Designing a minibinder against a Mobiluncus CheX-like protein

The target is the chemotaxis phosphatase CheX-like domain-containing protein from Mobiluncus.

Target sequence: MDQEIREAVLNIANDVFYALIDKREGTVREWTEEIEPFQDPIYAWIESQGDKQLRVMLAMEDSTAKDLTRAMYLLGETDEVTEEDQRDAFGEIVNVIGGNMKSIVEDSGNLVLPKVEKEKPTDQDSPLVSVNLNWKGKFLVVSISDLNTPRDAA

Starting binder sequence: SIIDLFRRFLIARRAGGKAFADSVLDFREEAYRERAENPNFNPFEEFLYPRLLQLIEQAIEAVRRQ

Folding the sequences together gives this model.
Amino acid sequence: MDQEIREAVLNIANDVFYALIDKREGTVREWTEEIEPFQDPIYAWIESQGDKQLRVMLAMEDSTAKDLTRAMYLLGETDEVTEEDQRDAFGEIVNVIGGNMKSIVEDSGNLVLPKVEKEKPTDQDSPLVSVNLNWKGKFLVVSISDLNTPRDAA
Amino acid sequence: SIIDLFRRFLIARRAGGKAFADSVLDFREEAYRERAENPNFNPFEEFLYPRLLQLIEQAIEAVRRQ
Repeated sequence: MDQEIREAVLNIANDVFYALIDKREGTVREWTEEIEPFQDPIYAWIESQGDKQLRVMLAMEDSTAKDLTRAMYLLGETDEVTEEDQRDAFGEIVNVIGGNMKSIVEDSGNLVLPKVEKEKPTDQDSPLVSVNLNWKGKFLVVSISDLNTPRDAA
Repeated sequence: SIIDLFRRFLIARRAGGKAFADSVLDFREEAYRERAENPNFNPFEEFLYPRLLQLIEQAIEAVRRQ
């Protein structure tokens, strides 16, 4: 069961990256290396409103987010990426991922405006699913959290 | 394809300016045409289409308020 959900997340990530980021298929794989703490992370997420309150979140290094934004907008490798560019790019990326994830988690709620911030959301719940991804050697995480689940005991 | 149209719209919107403002109705017409000419969208395209229309309509409203 967890493997089926993880494969679905990977497939959706590949579809979204093909559509919005790269011109090539198969640019996203599961991360199989040691997991390193983020140095300068950025977080993008979108939440659903309804009976279920779910969050779909991307986490990555800011430098990786800049590379993805450059790829999305067909910018050069050294072109400046503004915070507005990143918010615009990742707002759409999380919206498309979130919309496709709703069928996996059986969520009928409406997606709310996406957020792109340097800090994690303050209501930190344990994710239902967390998939580590490799995009061209860069590490990023896609997670789905149930915001209605009671917090775990510390 | 609807995927290509979605990406082209996002690139044009980021560029902004008069060129984008003058093109918003054309994007809507292209989206309608893509749907009419391709009745068998896969599930990913079925998601993208209504999202693209929503974004185009938002852009049309924004241009009208200018």

All structures and binding effects described here are computed predictions, not experimental measurements.

What does R13H+F47W+L48V+L55A do to the starting binder, our first reference? It is predicted to destabilize the complex greatly. In the reference, binder Arg13 forms a salt bridge with target Asp88, Phe47 and Leu48 cover target Val96, and Leu55 grazes target Glu92. The variant cannot be placed reliably, so no single substitution can be blamed.

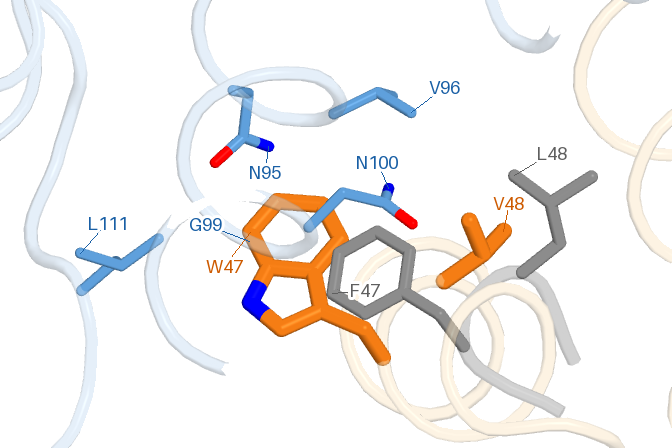
F47W and L48V near target Asn95, Val96 and Gly99, with old side chains gray, new ones orange and target residues blue. The close-ups each come from a single predicted structure, whose polar contacts are dashed; only those that persist from model to model count as bonds in the text.

How does F6E+R7K+R13F+F47S fare? Strong destabilization is predicted, with no dependable binding geometry. Binder Phe6 normally rests on target Leu20 and Val96, a nonpolar patch likely to suit glutamate poorly, and phenylalanine cannot replace the salt bridge of binder Arg13.

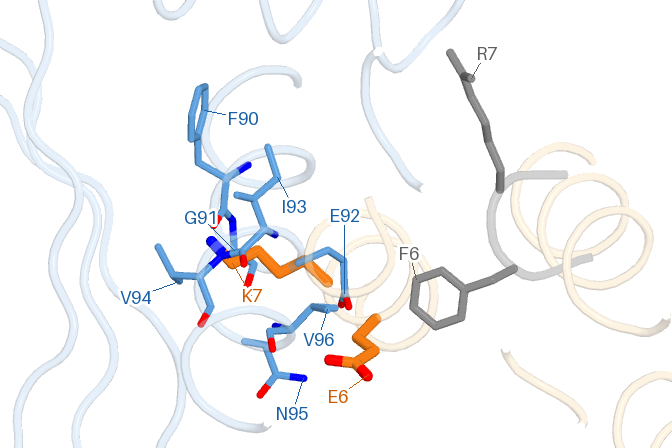
R7K and F6E, overlaid on the reference pose, near target Glu92, Asn95 and Val96.

What happens with R13K+R14Y? The pair is predicted to destabilize the complex severely, leaving the binder's position uncertain. The two arginines pair with target Asp88 and Asp85, respectively. Lysine has a shorter reach and tyrosine is uncharged, so both pairings may suffer.

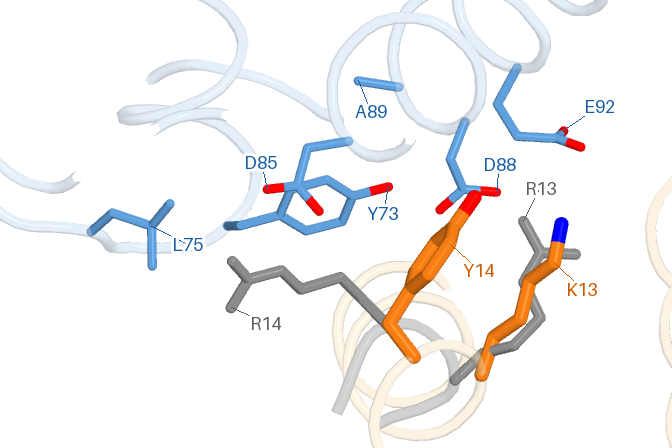
R14Y and R13K, overlaid on the reference pose, near target Tyr73, Asp85 and Asp88.

And with R13K+A15P? The modelled complex is again far less stable, and no trustworthy pose emerges. Binder Ala15 has no lasting target contact, but proline could distort the first helix just beside the residues that reach target Asp85 and Asp88.

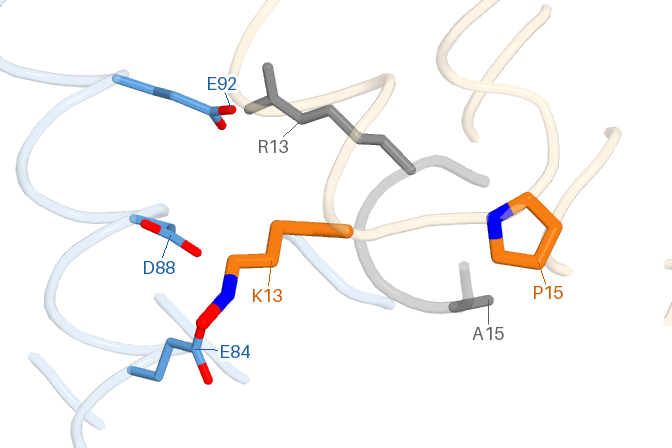
R13K and A15P with target Glu84, Asp88 and Glu92.

What is the effect of F47Q+P50L? It is predicted to stabilize the complex and becomes the reference. Binder Phe47 touched target Asn95, Val96 and Gly99, whereas Gln47 keeps only Gly99, and position 50 makes no steady contact either way. Elsewhere, binder Arg13 gains a salt bridge to target Glu92, and binder Arg51 a hydrogen bond to target Asn95. Removing a proline may settle the third helix, though the trial does not separate the substitutions.

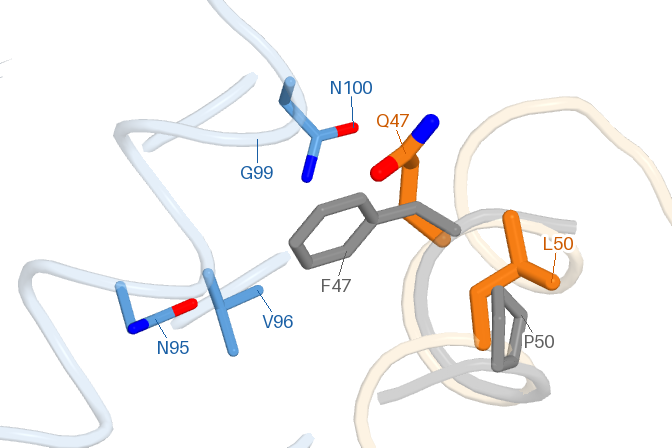
F47Q and P50L with target Asn95, Val96 and Gly99.

Where does I11T+R14F lead? To a predicted destabilization. Binder Ile11 lay against target Tyr73 and Leu74, while the smaller threonine only brushes Leu74. Binder Phe14 still meets target Tyr73 and Leu75 but cannot form a salt bridge with Asp85. Either loss could contribute.

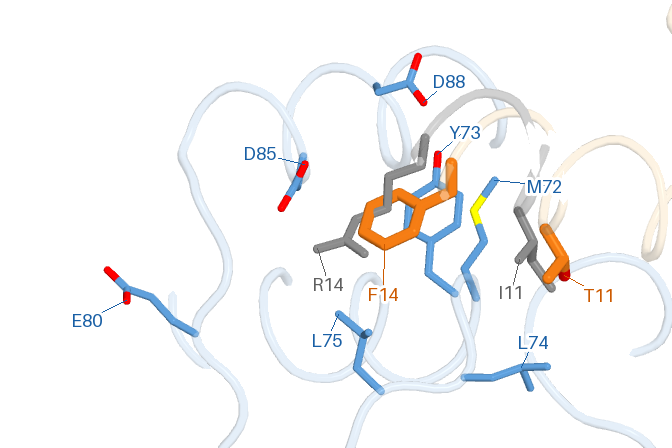
R14F and I11T with target Tyr73, Leu74, Leu75 and Asp85.

What about R14F+L48M? Predicted stability is about unchanged, and the reference stays. Binder Met48 covers target Val96 as leucine did, and Phe14 packs against target Tyr73, Leu75 and Asp85. The salt bridge at position 14 thus looks dispensable here, which casts suspicion on I11T in the previous trial, unless Met48 is compensating.

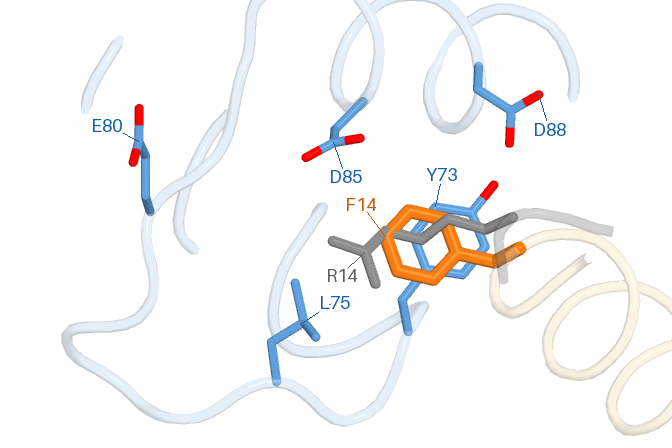
R14F with target Tyr73, Leu75 and Asp85.

How does the complex respond to F6L+R7M? It is predicted to be greatly destabilized. Binder Leu6 hardly reaches target Leu20 and loses Val96. Binder Met7 lies against target Leu20 and Met72, but cannot donate arginine's hydrogen bonds to the target backbone at Ile21 and Ala71. Lost packing and lost polar anchoring may both matter.

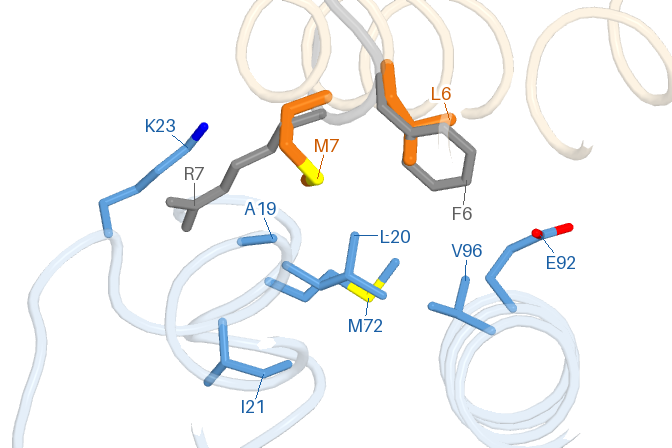
R7M and F6L with target Leu20, Ile21, Met72 and Val96.

What does F6H+R7K do at the same positions? This pair is predicted to stabilize the complex and is carried forward. Binder His6 keeps contact with target Leu20 and adds a hydrogen bond to Glu92. Binder Lys7 hydrogen-bonds to the target backbone at Leu20 and Ile21 while lying along Leu20, Met72 and Leu74. Combining packing with polar bonds apparently outweighs losing the two bonds gained with F47Q+P50L.

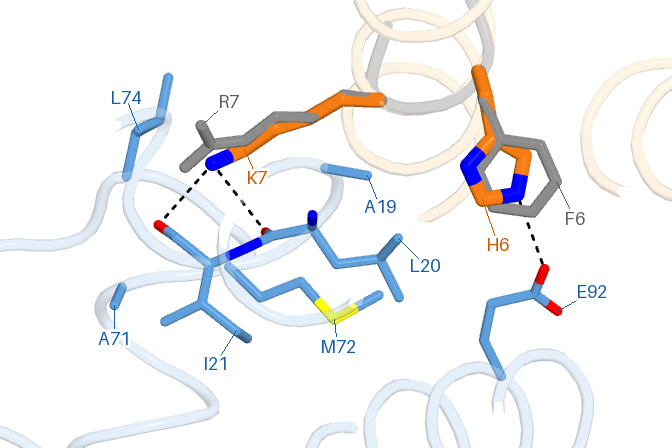
R7K and F6H with target Leu20, Ile21, Met72 and Glu92.

What comes of I3V+Q47V+L48M+L55Y? The prediction is a large destabilization. Binder Tyr55 gains hydrogen bonds to target Glu92 and Asn95, and Val47 and Met48 both touch the target. However, binder Val3 loses target Tyr18, and binder His6 no longer packs against target Leu20 or Glu92. A loosened first helix may cost more than the new bonds return.

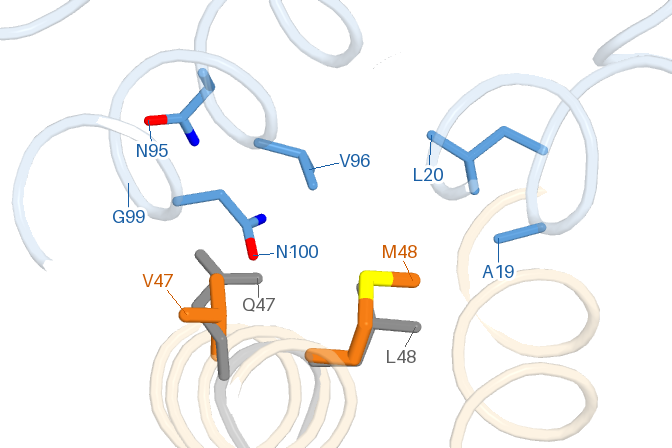
Q47V and L48M with target Val96, Gly99 and Asn100.

How does K7T+L10N+R51P+L55F compare with the reference? It is predicted to destabilize the complex heavily and yields no reliable pose. Plausibly, threonine is too short for the backbone bonds of binder Lys7, asparagine replaces leucine poorly against target Met72, and proline both strains the third helix and removes a salt bridge to target Glu92.

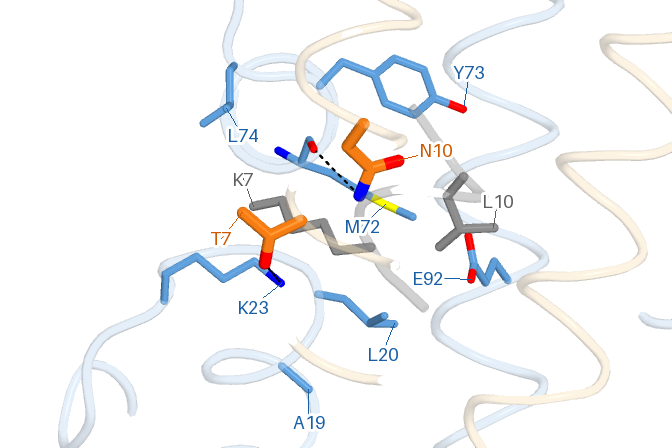
K7T and L10N with target Leu20, Met72 and Glu92.

What follows from E30R+Q47F+Y49H+Q54E? The set is predicted to stabilize the complex, giving a new reference. Binder Gln47 only skimmed target Gly99 and Asn100, whereas the restored phenylalanine covers both, along with Val96. A flat ring suits the surface that glycine leaves open. The other substitutions make no persistent target contact but could help indirectly, so Phe47 cannot take sole credit.

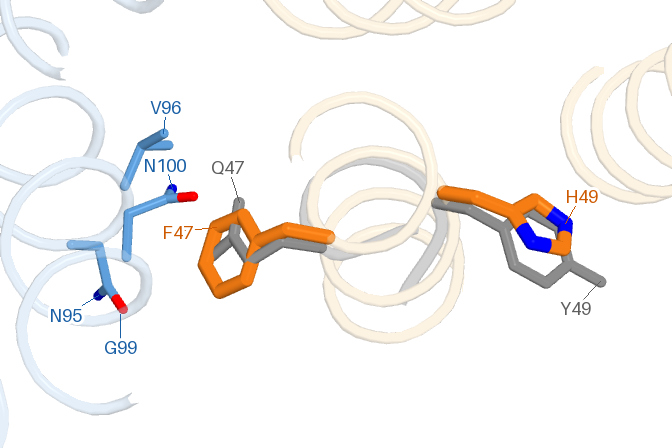
Q47F and Y49H with target Val96, Gly99 and Asn100.

What does R14H+R51I bring? A steep predicted loss of stability, without a credible bound arrangement. The replaced arginines formed salt bridges with target Asp85 and Glu92. Since R14F+L48M was tolerated, losing binder Arg51 may be the larger problem, although histidine might also fit position 14 poorly.

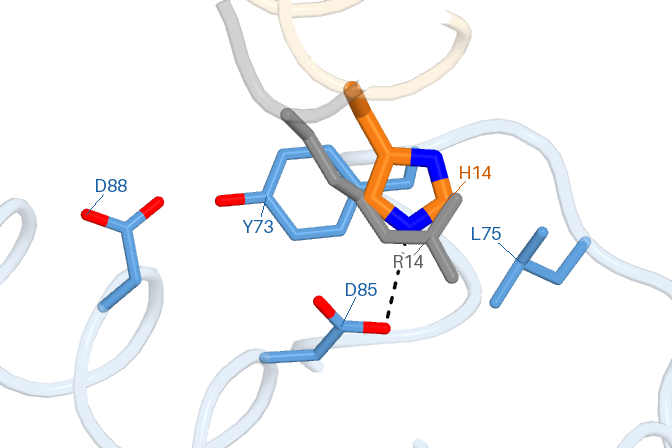
R14H with target Tyr73, Leu75 and Asp85.

How does H6F+R13K turn out? It is predicted to destabilize the complex. Binder Phe6 regains target Val96 but gives up the hydrogen bond to Glu92. Binder Lys13 fails to hold target Asp88, suggesting that positive charge alone does not replace arginine's reach and forked tip.

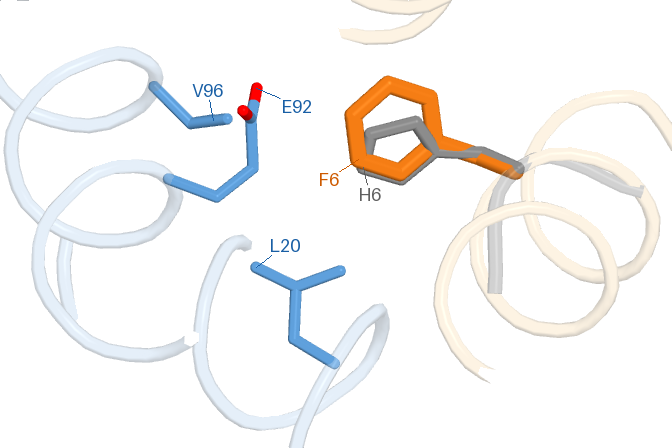
H6F with target Leu20, Glu92 and Val96.

And R13M+F47N? Here the predicted destabilization is large. Binder Met13 loses the salt bridge to target Asp88. Binder Asn47 hydrogen-bonds to the backbone of target Val96 and still touches Gly99 and Asn100, but that seems too little to repay a lost charge pair and aromatic ring.

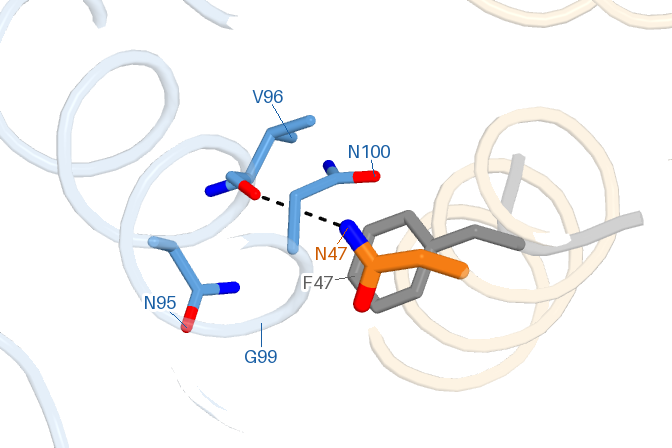
F47N with target Val96, Gly99 and Asn100.

What results from I3M+I11H+F47Y+L55S? The complex is expected to be far less stable. Binder His11 and Tyr47 add hydrogen bonds to the backbone of target Met72 and to target Asn95, respectively. Meanwhile, binder His6 slips off target Leu20, and binder Lys7 loses target Ala71 and Met72 and approaches target Lys23. Disturbed anchors and repulsion between like charges may explain the result.

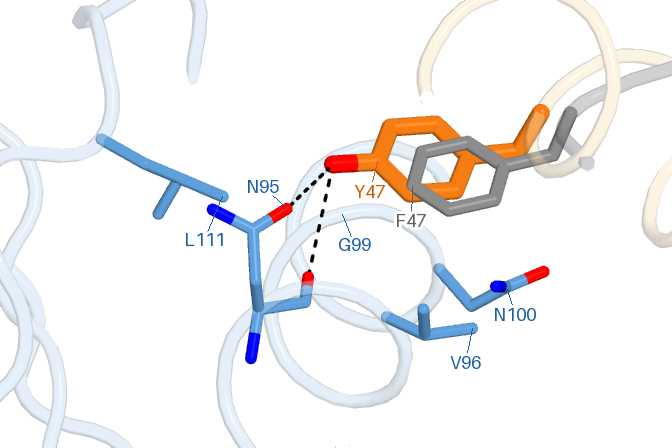
F47Y with target Asn95, Val96 and Gly99.

What does L10W+R51Y do? It is predicted to destabilize the complex sharply, and the binder's placement becomes uncertain. Tryptophan may be too bulky where binder Leu10 fits against target Met72 and Glu92, while tyrosine lacks the charge that paired binder Arg51 with that glutamate.

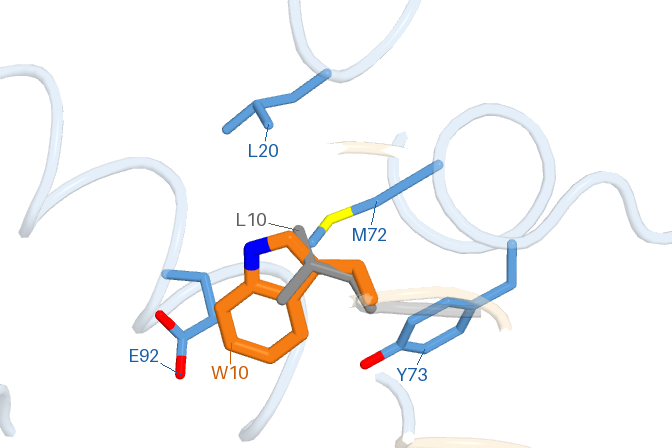
L10W with target Leu20, Met72 and Glu92.

How does H6F+V24L+R30E+N42S perform? Severe destabilization is predicted. Binder Phe6 still touches target Leu20 and Glu92 but lacks histidine's hydrogen bond, and the other positions have no steady target contact before or after. The contacts alone do not explain so large an effect.

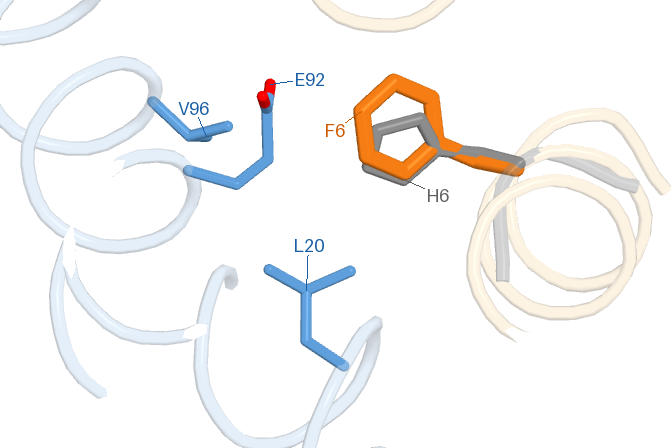
H6F beside target Leu20, Glu92 and Val96.

What is the outcome of H6K+F47N? It is predicted to destabilize the complex greatly, with no reliable pose to inspect. Lysine may not reproduce histidine's fit against target Leu20 and Glu92, and asparagine removes the ring that covered target Val96 and Gly99.

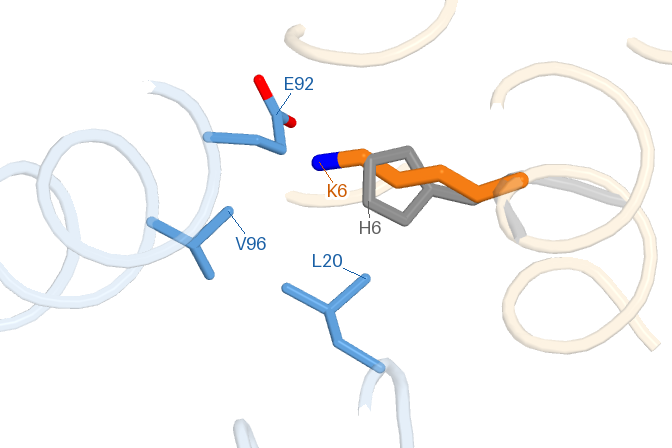
H6K, overlaid on the reference pose, near target Leu20, Glu92 and Val96.

The best design overall is the reference established by E30R+Q47F+Y49H+Q54E. Relative to the start it carries F6H+R7K+E30R+Y49H+P50L+Q54E, with position 47 back to phenylalanine. Its interface is modelled with confidence, and its complex is predicted to be far more stable than the starting one.

Final binder sequence: SIIDLHKRFLIARRAGGKAFADSVLDFRERAYRERAENPNFNPFEEFLHLRLLELIEQAIEAVRRQ

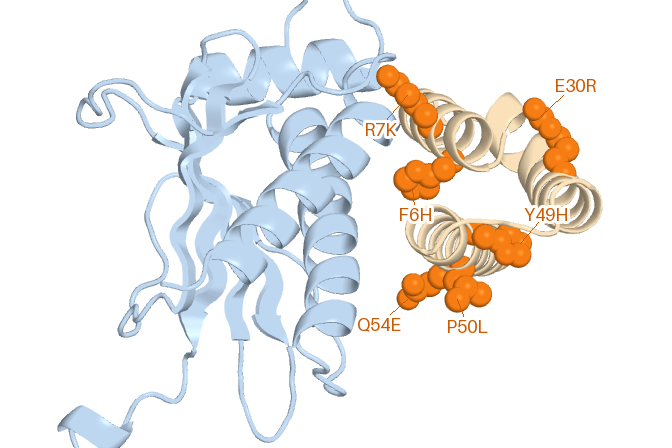
The whole final complex, with the target pale blue, the binder pale orange and side chains that differ from the start as orange spheres.

On the binder's first helix, the predictions favor nonpolar packing interleaved with polar anchors. Ile3 covers target Tyr18 and Ala19, Leu10 meets target Met72, and Ile11 meets target Tyr73 and Leu74. His6 and Lys7, favored as a pair, both pack against target Leu20 while hydrogen-bonding to target Glu92 and the target backbone, respectively. Arginine appears preferred at position 13 for reaching target Asp88, whereas position 14 can tolerate phenylalanine in at least one combination.

On the third helix, the predictions favor hydrophobic Phe44, Phe47 and Leu48 around target Val96, with binder Arg51 paired to target Glu92. They argue against helical prolines, replacing binder Arg13, Arg51 or Leu10, and adding hydrogen bonds at the expense of existing packing. Because every trial combines substitutions, these preferences for individual positions remain inferences.